The target is an ArsR-type helix-turn-helix domain-containing protein from Actinomycetes. Its binding site is largely helical, with hydrophobic side chains interspersed with serines and an arginine.

Target sequence: MAAAFKALSDPVRVRLLSLIASHPGGEAYVNTLSSAFDLTGPTISHHLRVLRNAGLIDCERRGTWVFYWVIPSALERLSAVLNVPAKTVP

Starting binder, a 71-residue minibinder: SEEELLEKARKVLEEFEKRFRELFEKKGKSEELAERAFRRFKPLVVIIALSGNLGSVEEIFDEFVENFLKQ

Predicted complex (target, then binder):
Amino acid sequence: MAAAFKALSDPVRVRLLSLIASHPGGEAYVNTLSSAFDLTGPTISHHLRVLRNAGLIDCERRGTWVFYWVIPSALERLSAVLNVPAKTVP
Amino acid sequence: SEEELLEKARKVLEEFEKRFRELFEKKGKSEELAERAFRRFKPLVVIIALSGNLGSVEEIFDEFVENFLKQ
Repeated sequence: MAAAFKALSDPVRVRLLSLIASHPGGEAYVNTLSSAFDLTGPTISHHLRVLRNAGLIDCERRGTWVFYWVIPSALERLSAVLNVPAKTVP
Repeated sequence: SEEELLEKARKVLEEFEKRFRELFEKKGKSEELAERAFRRFKPLVVIIALSGNLGSVEEIFDEFVENFLKQ
């Protein structure tokens, strides 16, 4: 949880996560992600690595292509935070 | 505090749920598709809010919808 919050303090990584989460089938091809930014390939790869190390995304090589997706359990844990019981109602 | 951020996130989520419904209706998309898109967007709001970065939610909304509908 804390690592995820740190990973998303950078607006580039917020947008990256959003792009991956919004793609059809929940998977985004690395070139499509890179084309959304005015940044170098190594810079985008660094940001993707930070998100992956935080447990938010994973990737797979399919032939010559690398695809990224949001880890489903990460989405479940993040959504569950809003289900904390209302315990301070007087 | 964390509880204050969560409450703010809940209010923003209510607003975005309405915005997804209205935007998808304008585009001629089903209510079920709008609900699916919002469900995918919801954890982003939570984690961005807890990062203290709620302004970023507005910046990514249109792009998120455009990408979601590209199927």

The binder's second helix lies against target residues including Phe5, Leu17 and Leu82, while its third runs from target Val14 to Ser22. All structures and binding effects here are computed predictions, with no experimental measurements behind them. Every substitution is made in the binder, and each variant is built from and compared with the reference, the best design so far.

What happens on changing leucine 44 to glycine and leucine 50 to aspartate? Computed binding drops sharply, and the variant cannot be placed reliably. Leu44 rests on target Leu17 and Ser18, and Leu50 on target Phe5. Glycine removes a side chain and aspartate brings charge to an aromatic surface, so either could be responsible.

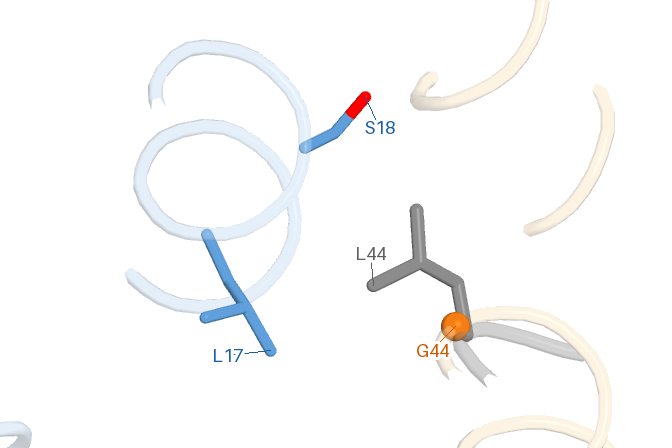
Leucine 44 to glycine, overlaid on the earlier pose near target Leu17 and Ser18, with the old side chain gray, the new residue orange and the target blue. Only one of the repeated predictions is pictured each time, with dashes for its possible hydrogen bonds; the text follows the consensus of the predictions, so the two can differ.

How does phenylalanine 64 to histidine fare? It gives a predicted loss, with no dependable binding pose. Phe64 covers target Ala21 and Ser22, and a smaller, more polar ring probably does this less well.

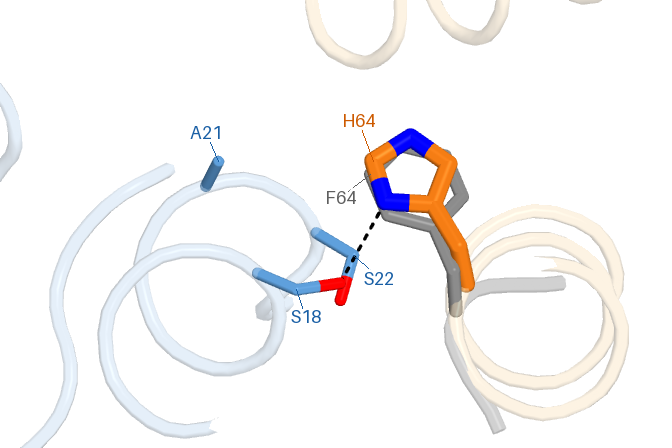
Phenylalanine 64 to histidine beside target Ser18, Ala21 and Ser22.

What about glutamate 63 to methionine with asparagine 67 to tyrosine? The calculation strongly disfavors the pair, and the pose becomes uncertain. Glu63 forms a salt bridge with target Arg15, and Asn67 hydrogen-bonds to target Ser22. Losing either polar pairing could explain the result.

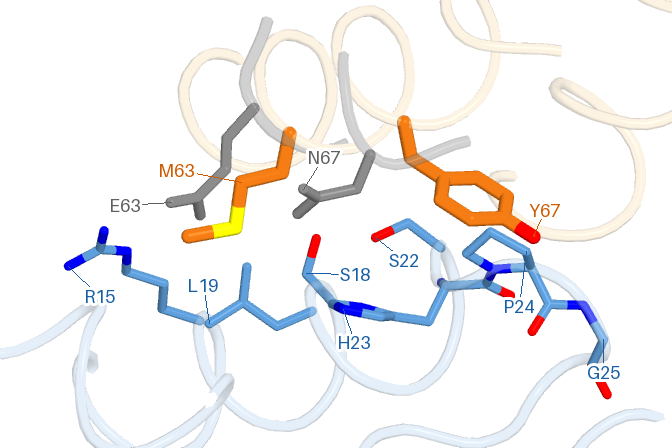
Glutamate 63 to methionine and asparagine 67 to tyrosine, overlaid on the earlier pose near target Arg15, Leu19 and Ser22.

Which way do leucine 44 to methionine and isoleucine 60 to leucine move the prediction? Computed binding goes up, and this variant becomes the reference. Met44 keeps the contacts with target Leu17 and Ser18, while Leu60 retains target Arg15 but leaves Val14 and Ser18. Binder Ala9, Lys42 and Phe68 gain packing on target Leu82, Ser79 and Ser22, respectively, though other contacts go, including the Asn67 hydrogen bond. The interface may settle better overall, but neither substitution can be credited alone.

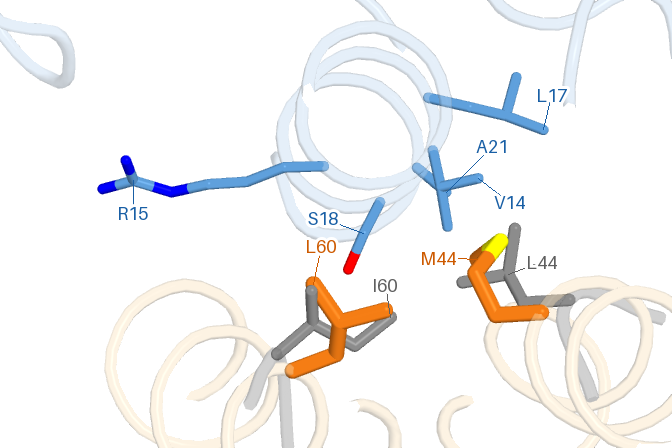
Leucine 44 to methionine and isoleucine 60 to leucine near target Val14, Arg15, Leu17 and Ser18.

What follows from glutamate 63 to tryptophan and glutamine 71 to isoleucine? The predicted loss is large, leaving no clear docking position. Gln71 only grazes target Pro24, so the likelier cause is the loss of Glu63's salt bridge to target Arg15.

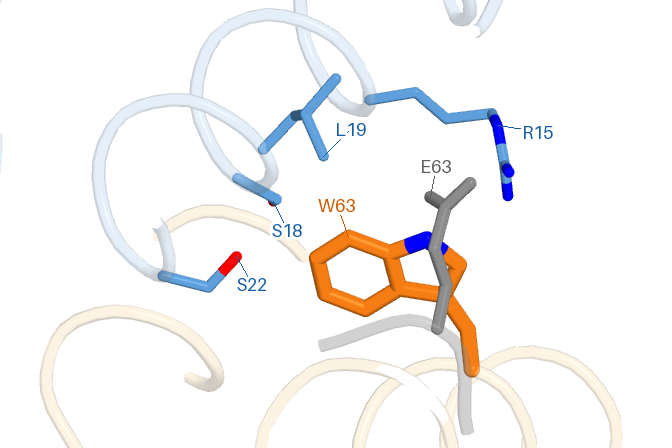
Glutamate 63 to tryptophan near target Arg15 and Leu19.

How is asparagine 67 to isoleucine judged? It is strongly disfavored, and the pose is unreliable. In the reference, Asn67 only brushes target Leu19, Ser22 and Pro24, so its contacts hardly explain this. A small polar side chain may simply suit this edge of the site.

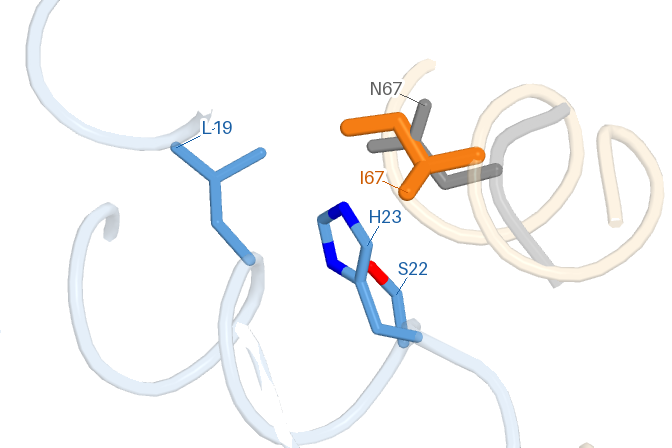
Asparagine 67 to isoleucine near target Leu19, Ser22 and His23.

What does leucine 6 to glutamine do? Computed binding is essentially unchanged, and the reference stays. Both side chains lean on target Leu82, suggesting that glutamine's carbon stem is enough here.

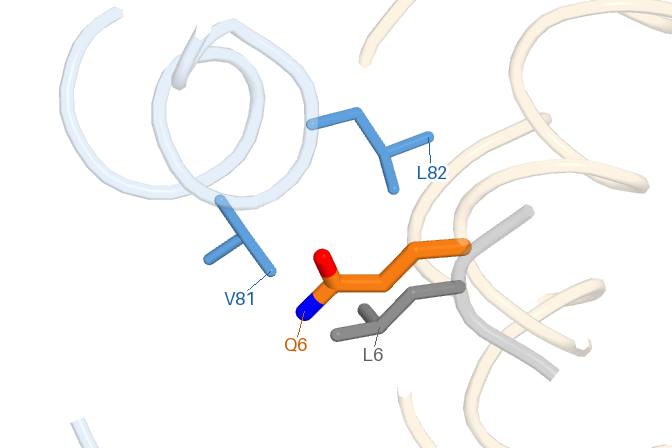
Leucine 6 to glutamine beside target Val81 and Leu82.

And leucine 13 to threonine with asparagine 67 to tyrosine? Computed binding falls steeply, and no convincing pose emerges. Threonine offers less hydrophobic surface than Leu13 presents to target Leu82, and tyrosine may crowd the area around target Ser22. Their effects cannot be separated.

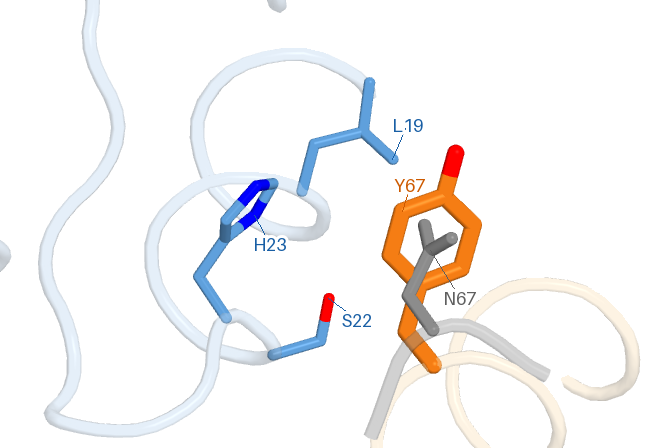
Asparagine 67 to tyrosine near target Leu19, Ser22 and His23.

What comes of combining leucine 13 to alanine, lysine 42 to glutamine, phenylalanine 68 to leucine and glutamine 71 to tyrosine? The result is a predicted loss. Ala13 and Leu68 scarcely reach target Leu82 and Ser22, where their larger predecessors sit snugly. Gln42 adds contact with target Leu82, Tyr71 settles on target Pro24 and the Asn67 hydrogen bond returns, but these additions apparently fail to compensate.

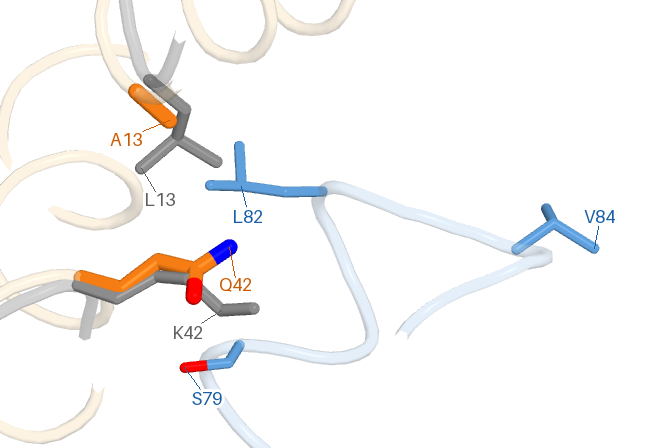
Lysine 42 to glutamine and leucine 13 to alanine near target Ser79 and Leu82.

How do alanine 9 to tyrosine and phenylalanine 64 to glutamine perform? The calculation weighs heavily against them and finds no trustworthy pose. Tyrosine may be too bulky where Ala9 meets target Leu82, and glutamine removes the ring covering target Ala21 and Ser22.

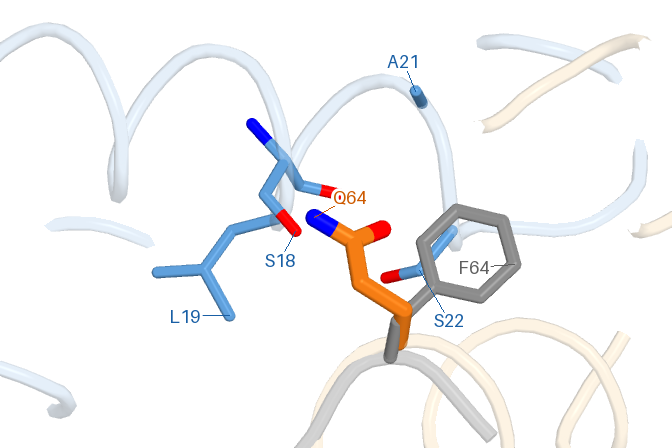
Phenylalanine 64 to glutamine, overlaid on the earlier pose near target Ala21 and Ser22.

What if leucine 6 to glutamine accompanies phenylalanine 64 to methionine? A large predicted loss follows, with the binder's placement in doubt. Gln6 is neutral on its own, which points to Met64. Hydrophobicity alone seems insufficient against target Ala21 and Ser22, where a flat, rigid ring may matter.

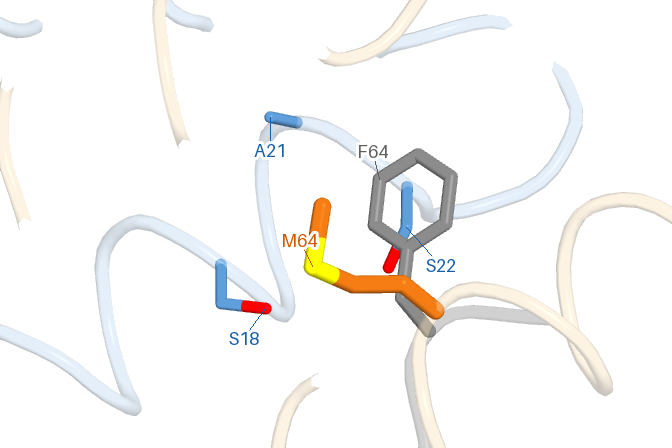
Phenylalanine 64 to methionine beside target Ser18, Ala21 and Ser22.

What is the effect of phenylalanine 41 to tryptophan? Computed binding goes down. Phe41 lightly touches target Ser18, whereas Trp41 makes no lasting target contact. Binder Ala9 and Phe68 lose packing while Leu6, Ile47 and Asn67 gain contacts, a mixed picture that offers no clear cause.

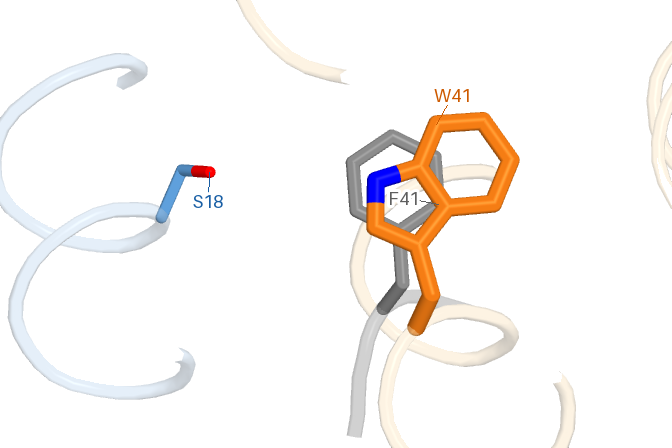
Phenylalanine 41 to tryptophan near target Ser18.

How does the calculation treat lysine 42 to methionine, methionine 44 to lysine, leucine 50 to valine and glutamate 63 to glutamine together? It strongly disfavors them, and the pose is unresolved. Lys44 would bring charge to target Leu17, Val50 has less reach toward target Phe5, and Gln63 cannot form the salt bridge with target Arg15. Any of these, or Met42 near target Ser79, could contribute.

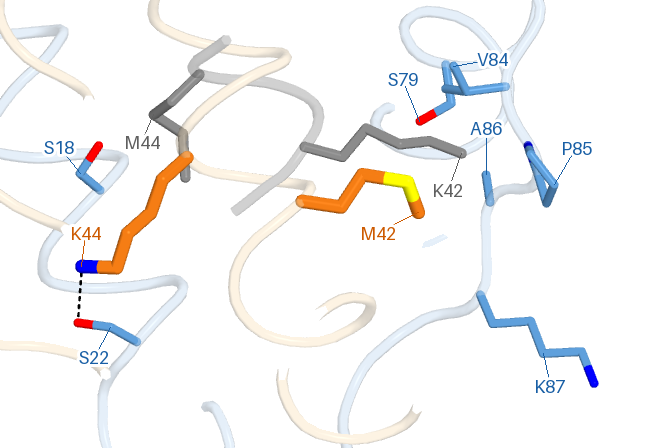
Methionine 44 to lysine and lysine 42 to methionine near target Ser18 and Ser79.

What does glutamate 63 to phenylalanine do by itself? It brings a large predicted loss and no reliable pose. Glu63 lies against target Arg15 and Leu19, and although a ring might also pack there, it cannot balance the arginine's charge. This lone substitution supports the importance of the salt bridge.

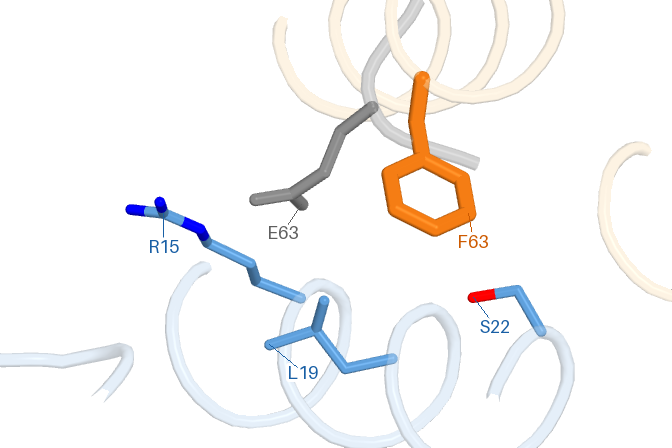
Glutamate 63 to phenylalanine near target Arg15, Leu19 and Ser22.

Where does methionine 44 to isoleucine lead? To a predicted gain, making this variant the reference. Ile44 touches the same target residues, Leu17 and Ser18. Binder Asn67 regains its hydrogen bond to target Ser22, while Glu63 loses packing on target Arg15. The compact, less flexible isoleucine may fit this patch more closely.

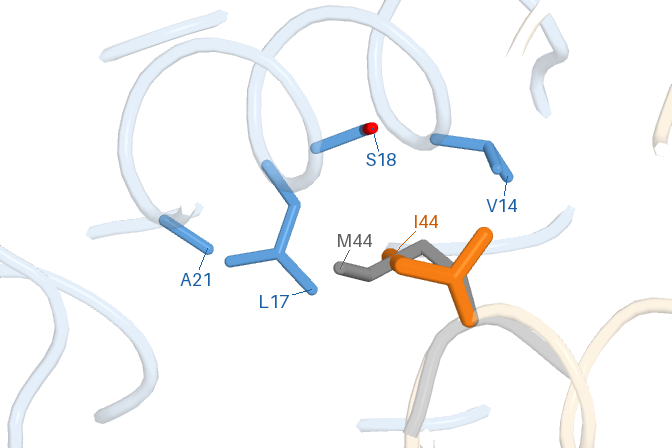
Methionine 44 to isoleucine near target Leu17 and Ser18.

How does phenylalanine 64 to histidine fare in this new reference? Computed binding goes down sharply. His64 still meets target Ser22 but loses Ala21, while binder Leu6 picks up target Val81. The result suggests that covering the alanine's methyl group is part of phenylalanine's value.

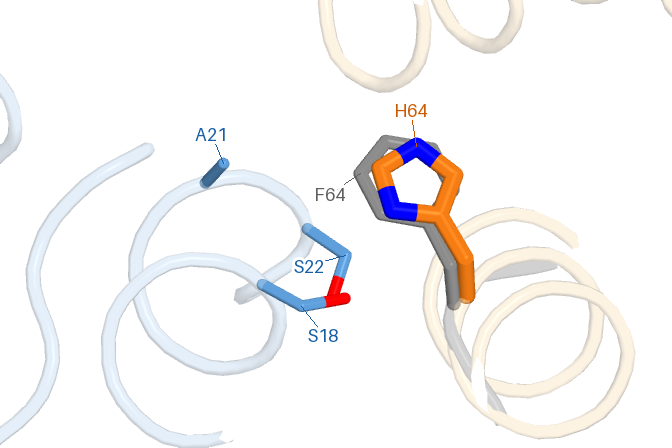
Phenylalanine 64 to histidine with target Ser18, Ala21 and Ser22.

What about lysine 42 to valine, isoleucine 48 to leucine, serine 51 to threonine and asparagine 53 to glutamine? The set is favored by the calculation and becomes the reference. Ser51 and Asn53 have no stable target contacts beforehand. Thr51 now rests on target Ser9, and the longer Gln53 hydrogen-bonds to the backbone of target Leu8 and lies against Pro11. Val42 stays on target Ser79, and Leu48 loosens from target Val14 as binder Ile47 gains Val14 and Leu78. Binder Leu6 gains target Val81, while Ala9 and Leu13 leave target Leu82. The added reach plausibly helps, though no substitution is isolated.

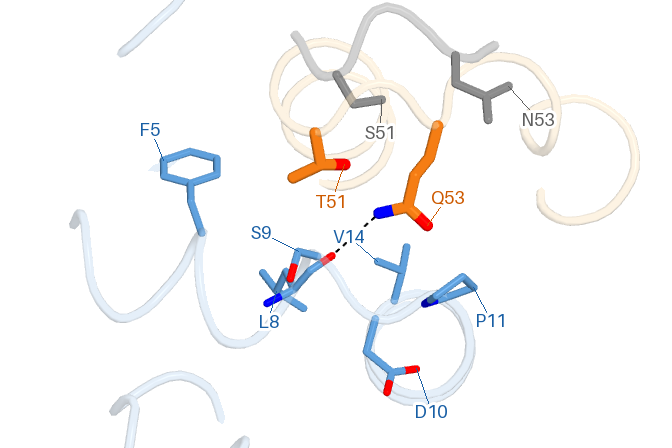
Asparagine 53 to glutamine and serine 51 to threonine near target Leu8, Ser9 and Pro11.

This variant is the best overall, with a confidently modelled interface and a large predicted gain over the start. It carries forward Val42, Ile44, Leu48, Thr51, Gln53 and Leu60.

Final binder sequence: SEEELLEKARKVLEEFEKRFRELFEKKGKSEELAERAFRRFVPIVVILALTGQLGSVEELFDEFVENFLKQ

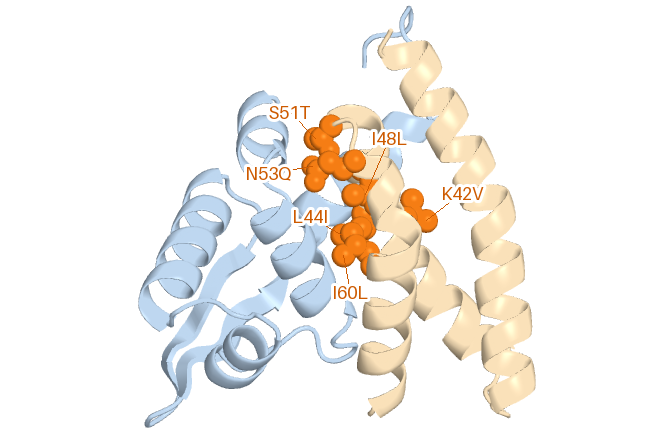
The final complex, with the target pale blue, the binder pale orange and side chains that differ from the start as orange spheres.

For this target, the predictions favor a hydrophobic second helix, with binder Ile44 on target Leu17 and Ser18, and Pro43, Val46, Ile47 and Leu50 covering target Leu75, Leu78, Leu82, Leu8 and Phe5. On the third helix, they favor Glu63 opposite target Arg15, Phe64 over target Ala21 and Ser22, and a small polar Asn67 beside that serine. Binder Thr51 and Gln53 extend the interface toward target Leu8, Ser9 and Pro11, though their support comes only as part of a group. Binder position 6 tolerates either leucine or glutamine.

The calculations argue against removing the negative charge at binder position 63, replacing Phe64, or putting isoleucine at 67 or tryptophan at 41. Tyrosine at 67, glycine or lysine at 44 and aspartate at 50 also look unpromising, although each appears only alongside other substitutions.